# Nanobody variants against 2-oxoglutarate ferredoxin oxidoreductase subunit delta

The target was 2-oxoglutarate ferredoxin oxidoreductase subunit delta.

Target sequence: MKFTVHVLADRCKECGICVSVCPKGVLSMSDNMNRYGYRCPIVVKPSECIGCKNCEYHCPDFAIFVQKVD

Starting nanobody: DVQLVESGGGLVQPGGSLRLSCAASGFSSSHSLLGWFRQAPGKEREFIGAIFLSNGKLFYAVSVKGRFTISRDNSKNTLYLQMNSLRPEDTAVYYCAAFVPDPYEGGEMGRYWGQGTLVTVSS

Predicted complex (target, then binder):
Amino acid sequence: MKFTVHVLADRCKECGICVSVCPKGVLSMSDNMNRYGYRCPIVVKPSECIGCKNCEYHCPDFAIFVQKVD
Amino acid sequence: DVQLVESGGGLVQPGGSLRLSCAASGFSSSHSLLGWFRQAPGKEREFIGAIFLSNGKLFYAVSVKGRFTISRDNSKNTLYLQMNSLRPEDTAVYYCAAFVPDPYEGGEMGRYWGQGTLVTVSS
């Protein structure tokens, strides 16, 4: 069972919650900015995602979600 | 039964300060985020800041960092938003919010909102 983490960069406002709540270190804050000047998370360990959706559930801007891949 | 009741809104001059309160009950602290949002007329609701209840970690929107401070009563029933150096752009309805994951009730995240309290910053 595999999962893909999607970041909608232009919705992200750099709160950092998603990185903090991920139990597997899948995400890290990028040095690249979106078009509004916010640093966004990037997926650094895609194979470590367990599909818990903590990042999705806690994002206040609805900028990140988890997709199950069959 | 989640209950969120804001208070403390009002009219304040630019440069002033105001403290908002949120009486929050009816949900588990495990994996719950309790925080503040605001909505100005004609705009999307904007994240202000939050506390992760299980470990007390604080998060702030970049737009308010250094001016607004979130704190919580030791009894864990009341969340505060201390707003300093207020600007006309801070005028909005301020909402207390709880993001409550509940995997035992079908896995859908609960996002709960208070009624809102109006803050007007007017020169």

Every structure and effect on binding below was computed rather than measured, so treat each as a plausible guess.

## 1. Phe59Trp

The edit enlarged the nanobody's Phe59, a CDR2 residue that lay against the target's Gly16, Ile17 and Ser20. Predicted affinity fell sharply. The mutant could not be placed reliably on the target, perhaps because tryptophan's double ring was too bulky to lie so close to the target's backbone.

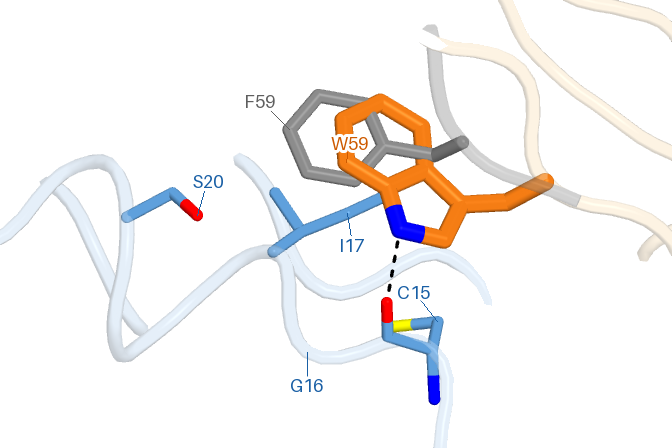
Phe59Trp, with the old side chain in gray, the new one in orange, and target residues Cys15, Gly16, Ile17 and Ser20 in blue. Only one of the repeated predictions is pictured each time, with dashes for its possible hydrogen bonds; the text counts only contacts that most of the models share.

## 2. Arg111Met

Arg111 in CDR3, here changed to methionine, hydrogen-bonded to the backbone of target Tyr57 and Cys59 and rested against Phe62. The edit was predicted to destabilize the complex, and no dependable binding mode emerged. Methionine is long and flexible but cannot donate hydrogen bonds to backbone carbonyls, which probably explains the loss.

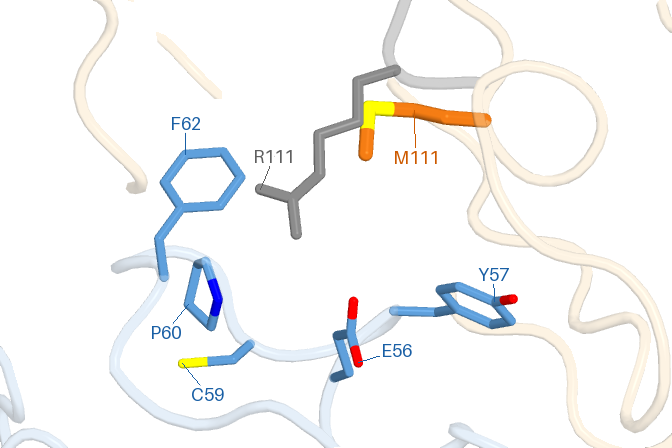
Arg111Met beside target Glu56, Tyr57, Cys59, Pro60 and Phe62.

## 3. Leu33Ser

Serine replaced CDR1's Leu33, which touched Ile17 on a target helix. The modelled interface deteriorated, leaving the nanobody's position uncertain. A small polar side chain presumably could not cover the hydrophobic isoleucine as leucine had.

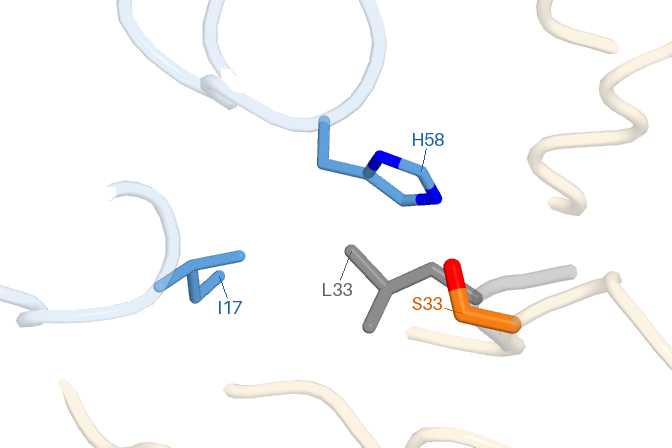
Leu33Ser laid onto the earlier design's pose, near target Ile17 and His58.

## 4. Phe59Ser and Gly107Met

This mutant removed the Phe59 ring from target Gly16, Ile17 and Ser20, and added a side chain to CDR3's Gly107, whose backbone hydrogen-bonded to target Tyr57. Together, the edits were expected to reduce affinity. The complex was too uncertain to read contacts from. Lost aromatic packing, a less flexible CDR3 or both could have been responsible.

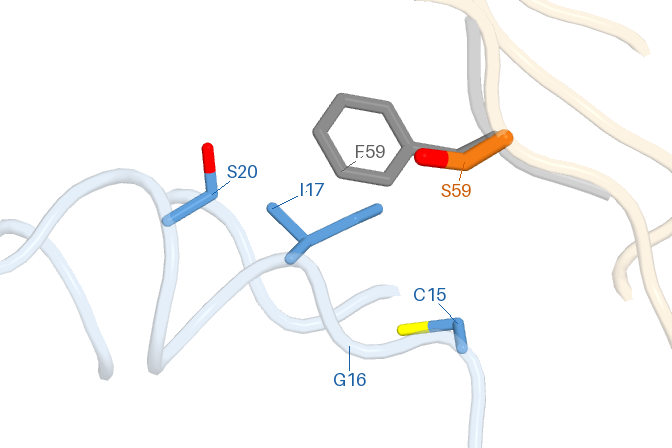
Phe59Ser laid onto the earlier design's pose, with target Cys15, Gly16, Ile17 and Ser20.

## 5. Arg111Ser

Serine took the place of the arginine that reached the target's Phe62 and the backbone of Tyr57 and Cys59. A large fall in predicted affinity followed, with no clear docking geometry. Serine can donate a hydrogen bond, but it was probably too short to reach that backbone or offer the packing that methionine might have kept.

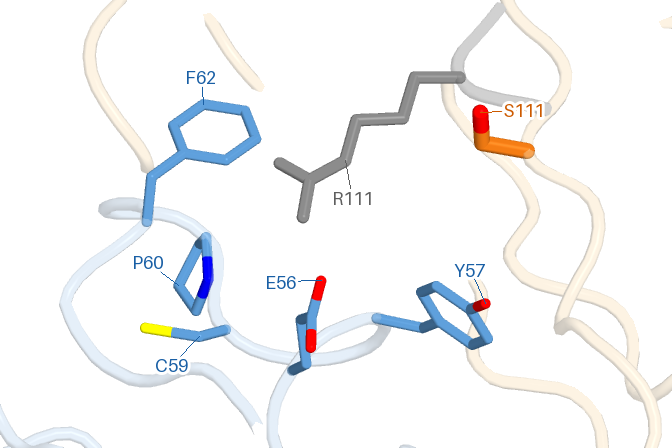
Arg111Ser with target Tyr57, Cys59, Pro60 and Phe62.

## 6. Phe99Met

CDR3's Phe99, which sat against target Pro60, became methionine. Predicted affinity was essentially unchanged, and the starting design remained the incumbent. Met99 leaned on target His58 instead, so one nonpolar contact may have made up for another.

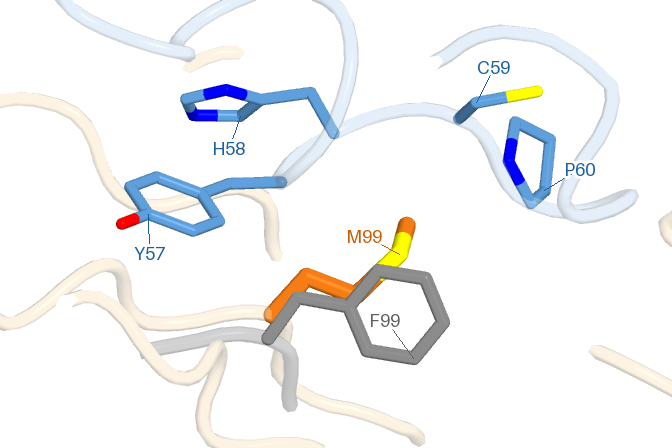
Phe99Met alongside target Tyr57, His58, Cys59 and Pro60.

## 7. Arg111Asp

This edit reversed the charge of Arg111, the nanobody's link to target Tyr57, Cys59 and Phe62. It was predicted to destabilize the complex severely, and gave no trustworthy arrangement of the two proteins. Aspartate is short and negative, a likely mismatch for carbonyl oxygens that need a donor.

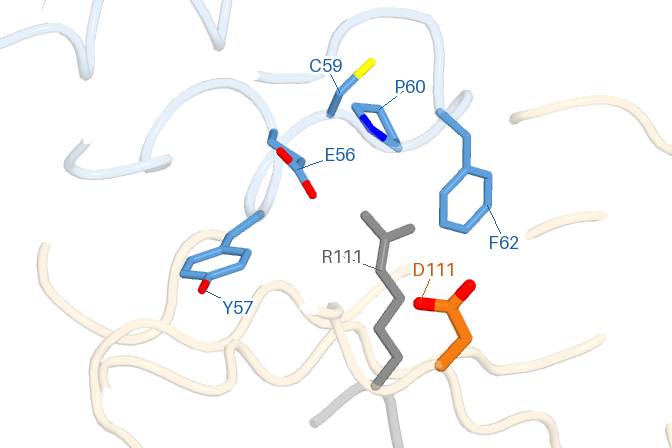
Arg111Asp near target Glu56, Tyr57, Cys59, Pro60 and Phe62.

## 8. Phe99Tyr

Tyrosine added a hydroxyl to the Phe99 ring that met target Pro60. The modelled interface deteriorated, and the new contacts could not be assigned. Since methionine was tolerated, this site may accept different nonpolar shapes while lacking the room or the partner for a hydroxyl.

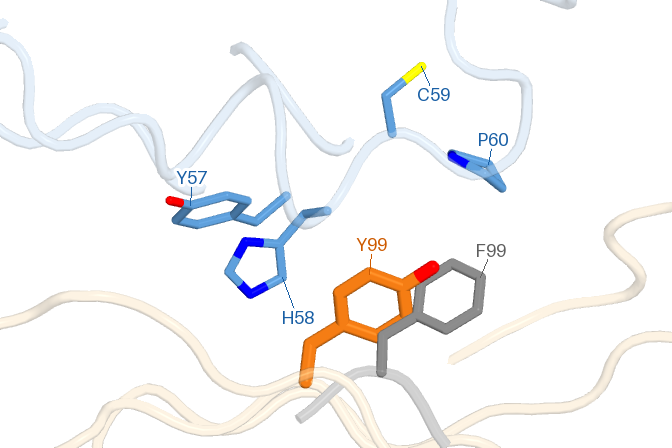
Phe99Tyr next to target Tyr57, His58, Cys59 and Pro60.

## 9. Val100Gly

Val100 in CDR3 had no consistent contact with the target, and this edit removed its side chain. Predicted affinity rose, making the mutant the new incumbent.

Gly100 only grazed target Tyr57 and His58, and the nanobody's Arg111 lost its hydrogen bond to the Tyr57 backbone, so the contacts did not explain the gain. Glycine allows backbone angles that β-branched valine resists, which may have let the loop settle more comfortably.

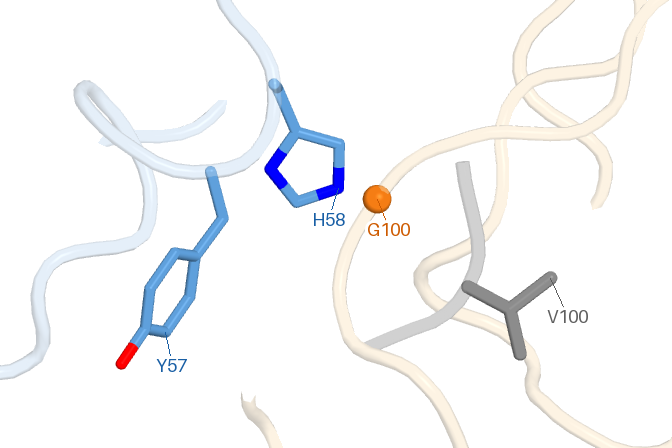
Val100Gly with target Tyr57 and His58.

## 10. Gly100Ile and Met109Arg

Two CDR3 residues changed: Gly100, at the edge of target Tyr57 and His58, and Met109, which in the incumbent contacted target Tyr57 and Phe62. The pair was expected to reduce affinity and was not kept.

Arg109 lay against Tyr57 and hydrogen-bonded to it, while Ile100 made no lasting target contact. Restoring a β-branched residue may have outweighed the new bond, though this mutant alone could not separate the edits.

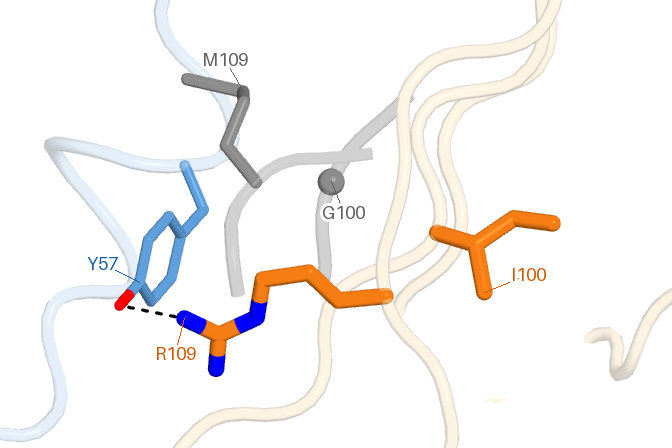
Met109Arg and Gly100Ile near target Tyr57, with the old binder laid onto the new pose.

## 11. Leu33Phe and Pro101Ser

Phenylalanine replaced Leu33, by now touching target Ile17 and His58, and serine replaced CDR3's Pro101, which rested on target Tyr57 and His58. Predicted affinity fell below the incumbent's, and the binding orientation became unclear. Crowding at position 33 and the loss of proline's packing were both possible causes.

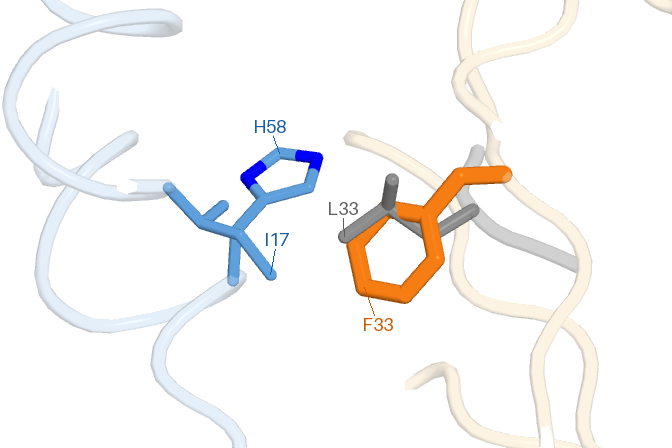
Leu33Phe beside target Ile17 and His58.

## 12. Met109Arg

Arginine again replaced the methionine that contacted target Tyr57 and Phe62, this time with Gly100 intact. The modelled interface improved, and the incumbent now carried Val100Gly and Met109Arg.

Arg109 packed against Tyr57 without a hydrogen bond. A positively charged guanidinium group can interact favorably with an aromatic ring, which might account for the gain. The result also pointed to isoleucine as the liability in mutant 10.

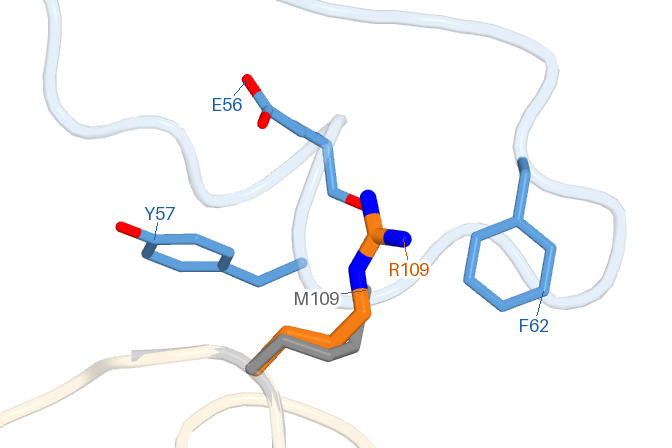
Met109Arg with target Glu56, Tyr57 and Phe62.

## 13. Phe52Leu and Pro101Tyr

CDR2's Phe52, which only brushed target His58 in the incumbent, became leucine, while Pro101, seated on target Tyr57 and His58, became tyrosine. The combination was predicted to stabilize the complex greatly, and both edits were carried forward.

Leu52 packed against target Val21, a natural pairing of aliphatic side chains. Tyr101 made only glancing contact with Tyr57, but its neighbors Asp102 and Pro103 now lay against that target ring, and framework Val62 gained contact with target Tyr38. A better fit at Val21, a rearranged CDR3 or both may have helped; neither edit was tested alone.

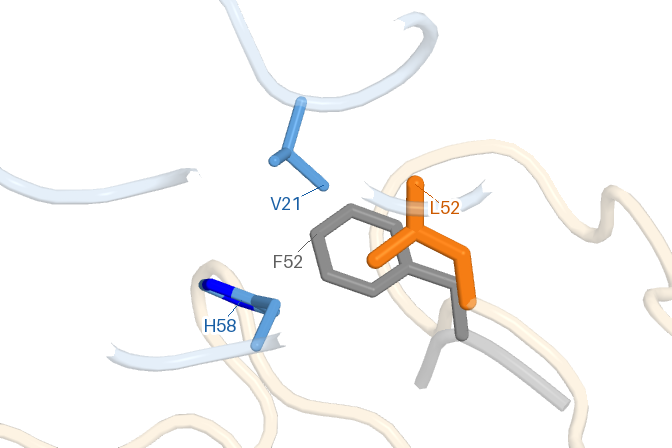
Phe52Leu near target Val21 and His58.

## 14. Lys57Ser and Phe59Val

Both edits shortened CDR2 side chains. The nanobody's Lys57 had hydrogen-bonded to target Ser20, and Phe59 had covered target Gly16, Ile17 and Ser20. Predicted affinity dropped steeply, and no credible bound structure was obtained. Removing two neighboring contacts probably loosened the hold on this helix, though each edit's share was unknown.

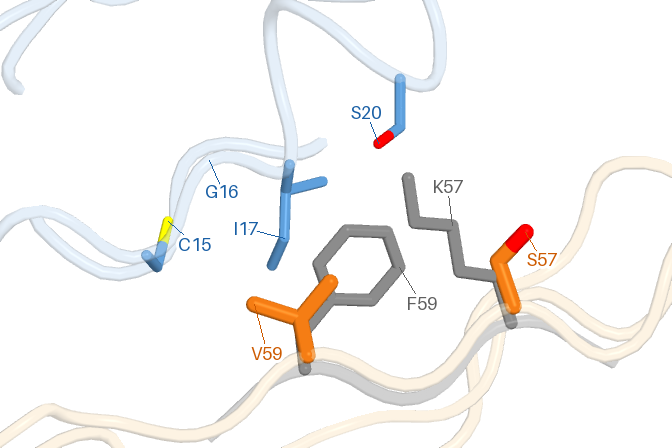
Phe59Val and Lys57Ser with target Cys15, Gly16, Ile17 and Ser20.

## 15. Gly100Val

The starting valine went back in place of Gly100, which lightly touched target Tyr57 and His58. The modelled interface deteriorated badly.

Val100 found no steady partner on the target. The nanobody's Phe99 gained contact with His58, and Tyr101 with Tyr57 and His58. However, Asp102 and Pro103 left Tyr57, and Arg109 lost the contact it had by then made with target Phe62. These shifts suggested that position 100 acted through the shape of the whole loop.

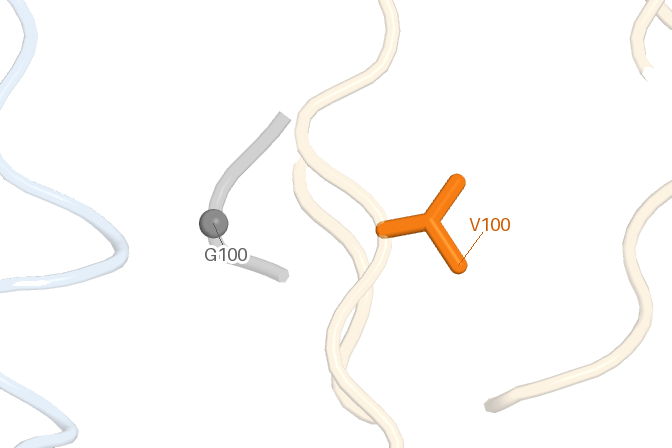
Gly100Val, with the old binder laid onto the new pose and no target residue close enough to draw.

## 16. Leu52Met

Methionine was substituted for Leu52, the nanobody's contact with target Val21. The edit was expected to reduce affinity, so the incumbent stood. Met52 merely skimmed Val21 and His58, suggesting that branched leucine fitted this spot more snugly than a flexible straight chain.

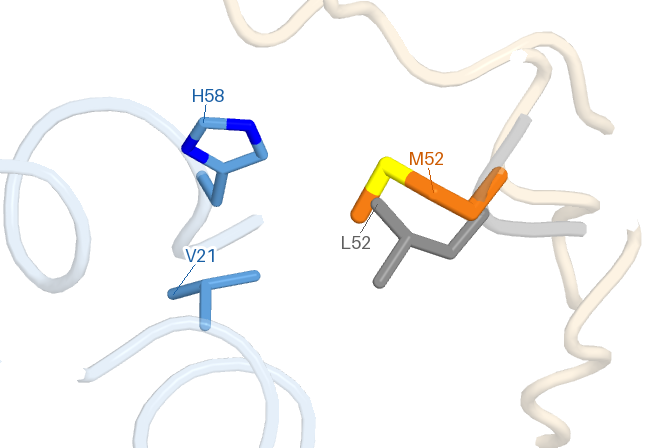
Leu52Met beside target Val21 and His58.

## The best design and what the predictions favor

Mutant 13 was best overall. It carried Phe52Leu, Val100Gly, Pro101Tyr and Met109Arg, with a confidently modelled interface and predicted affinity far above the start's.

Its sequence: DVQLVESGGGLVQPGGSLRLSCAASGFSSSHSLLGWFRQAPGKEREFIGAILLSNGKLFYAVSVKGRFTISRDNSKNTLYLQMNSLRPEDTAVYYCAAFGYDPYEGGERGRYWGQGTLVTVSS

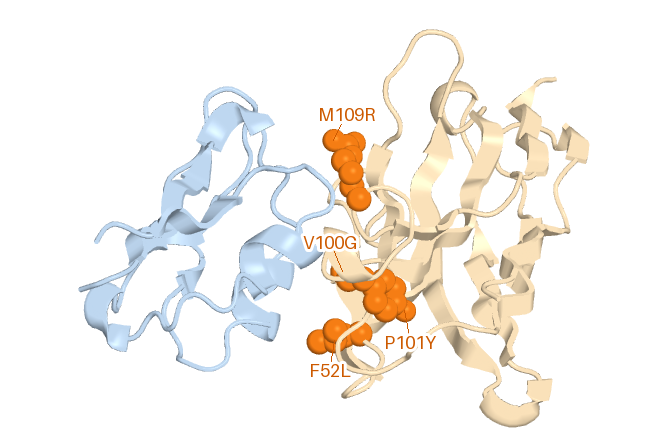
The whole final complex, with the target in pale blue, the binder in pale orange and side chains that differ from the start as orange spheres.

Around the target's Ile17, Ser20 and Val21, the predictions favor well-sized hydrophobic side chains on the binder: Leu33, Leu52 and Phe59, with Lys57 hydrogen-bonding to Ser20. The binder's Phe37, Phe47 and Phe99 surround target Pro60, with methionine tolerated at 99. Its framework contacts and the backbone bond from His31 to target His58 were never edited directly.

In CDR3, the predictions favor arginine at 111, a long donor that reaches the backbone of target Cys59 and Pro60 in the best design. They also favor arginine at 109 near the target's aromatic rings, and glycine at 100, which appears to let Asp102 and Pro103 meet target Tyr57.

They argue against replacing Arg111, placing a β-branched residue at 100, or using serine at 33, methionine at 52, tryptophan at 59 or tyrosine at 99. Smaller residues at 59 also fared poorly, although they were tried only alongside other edits.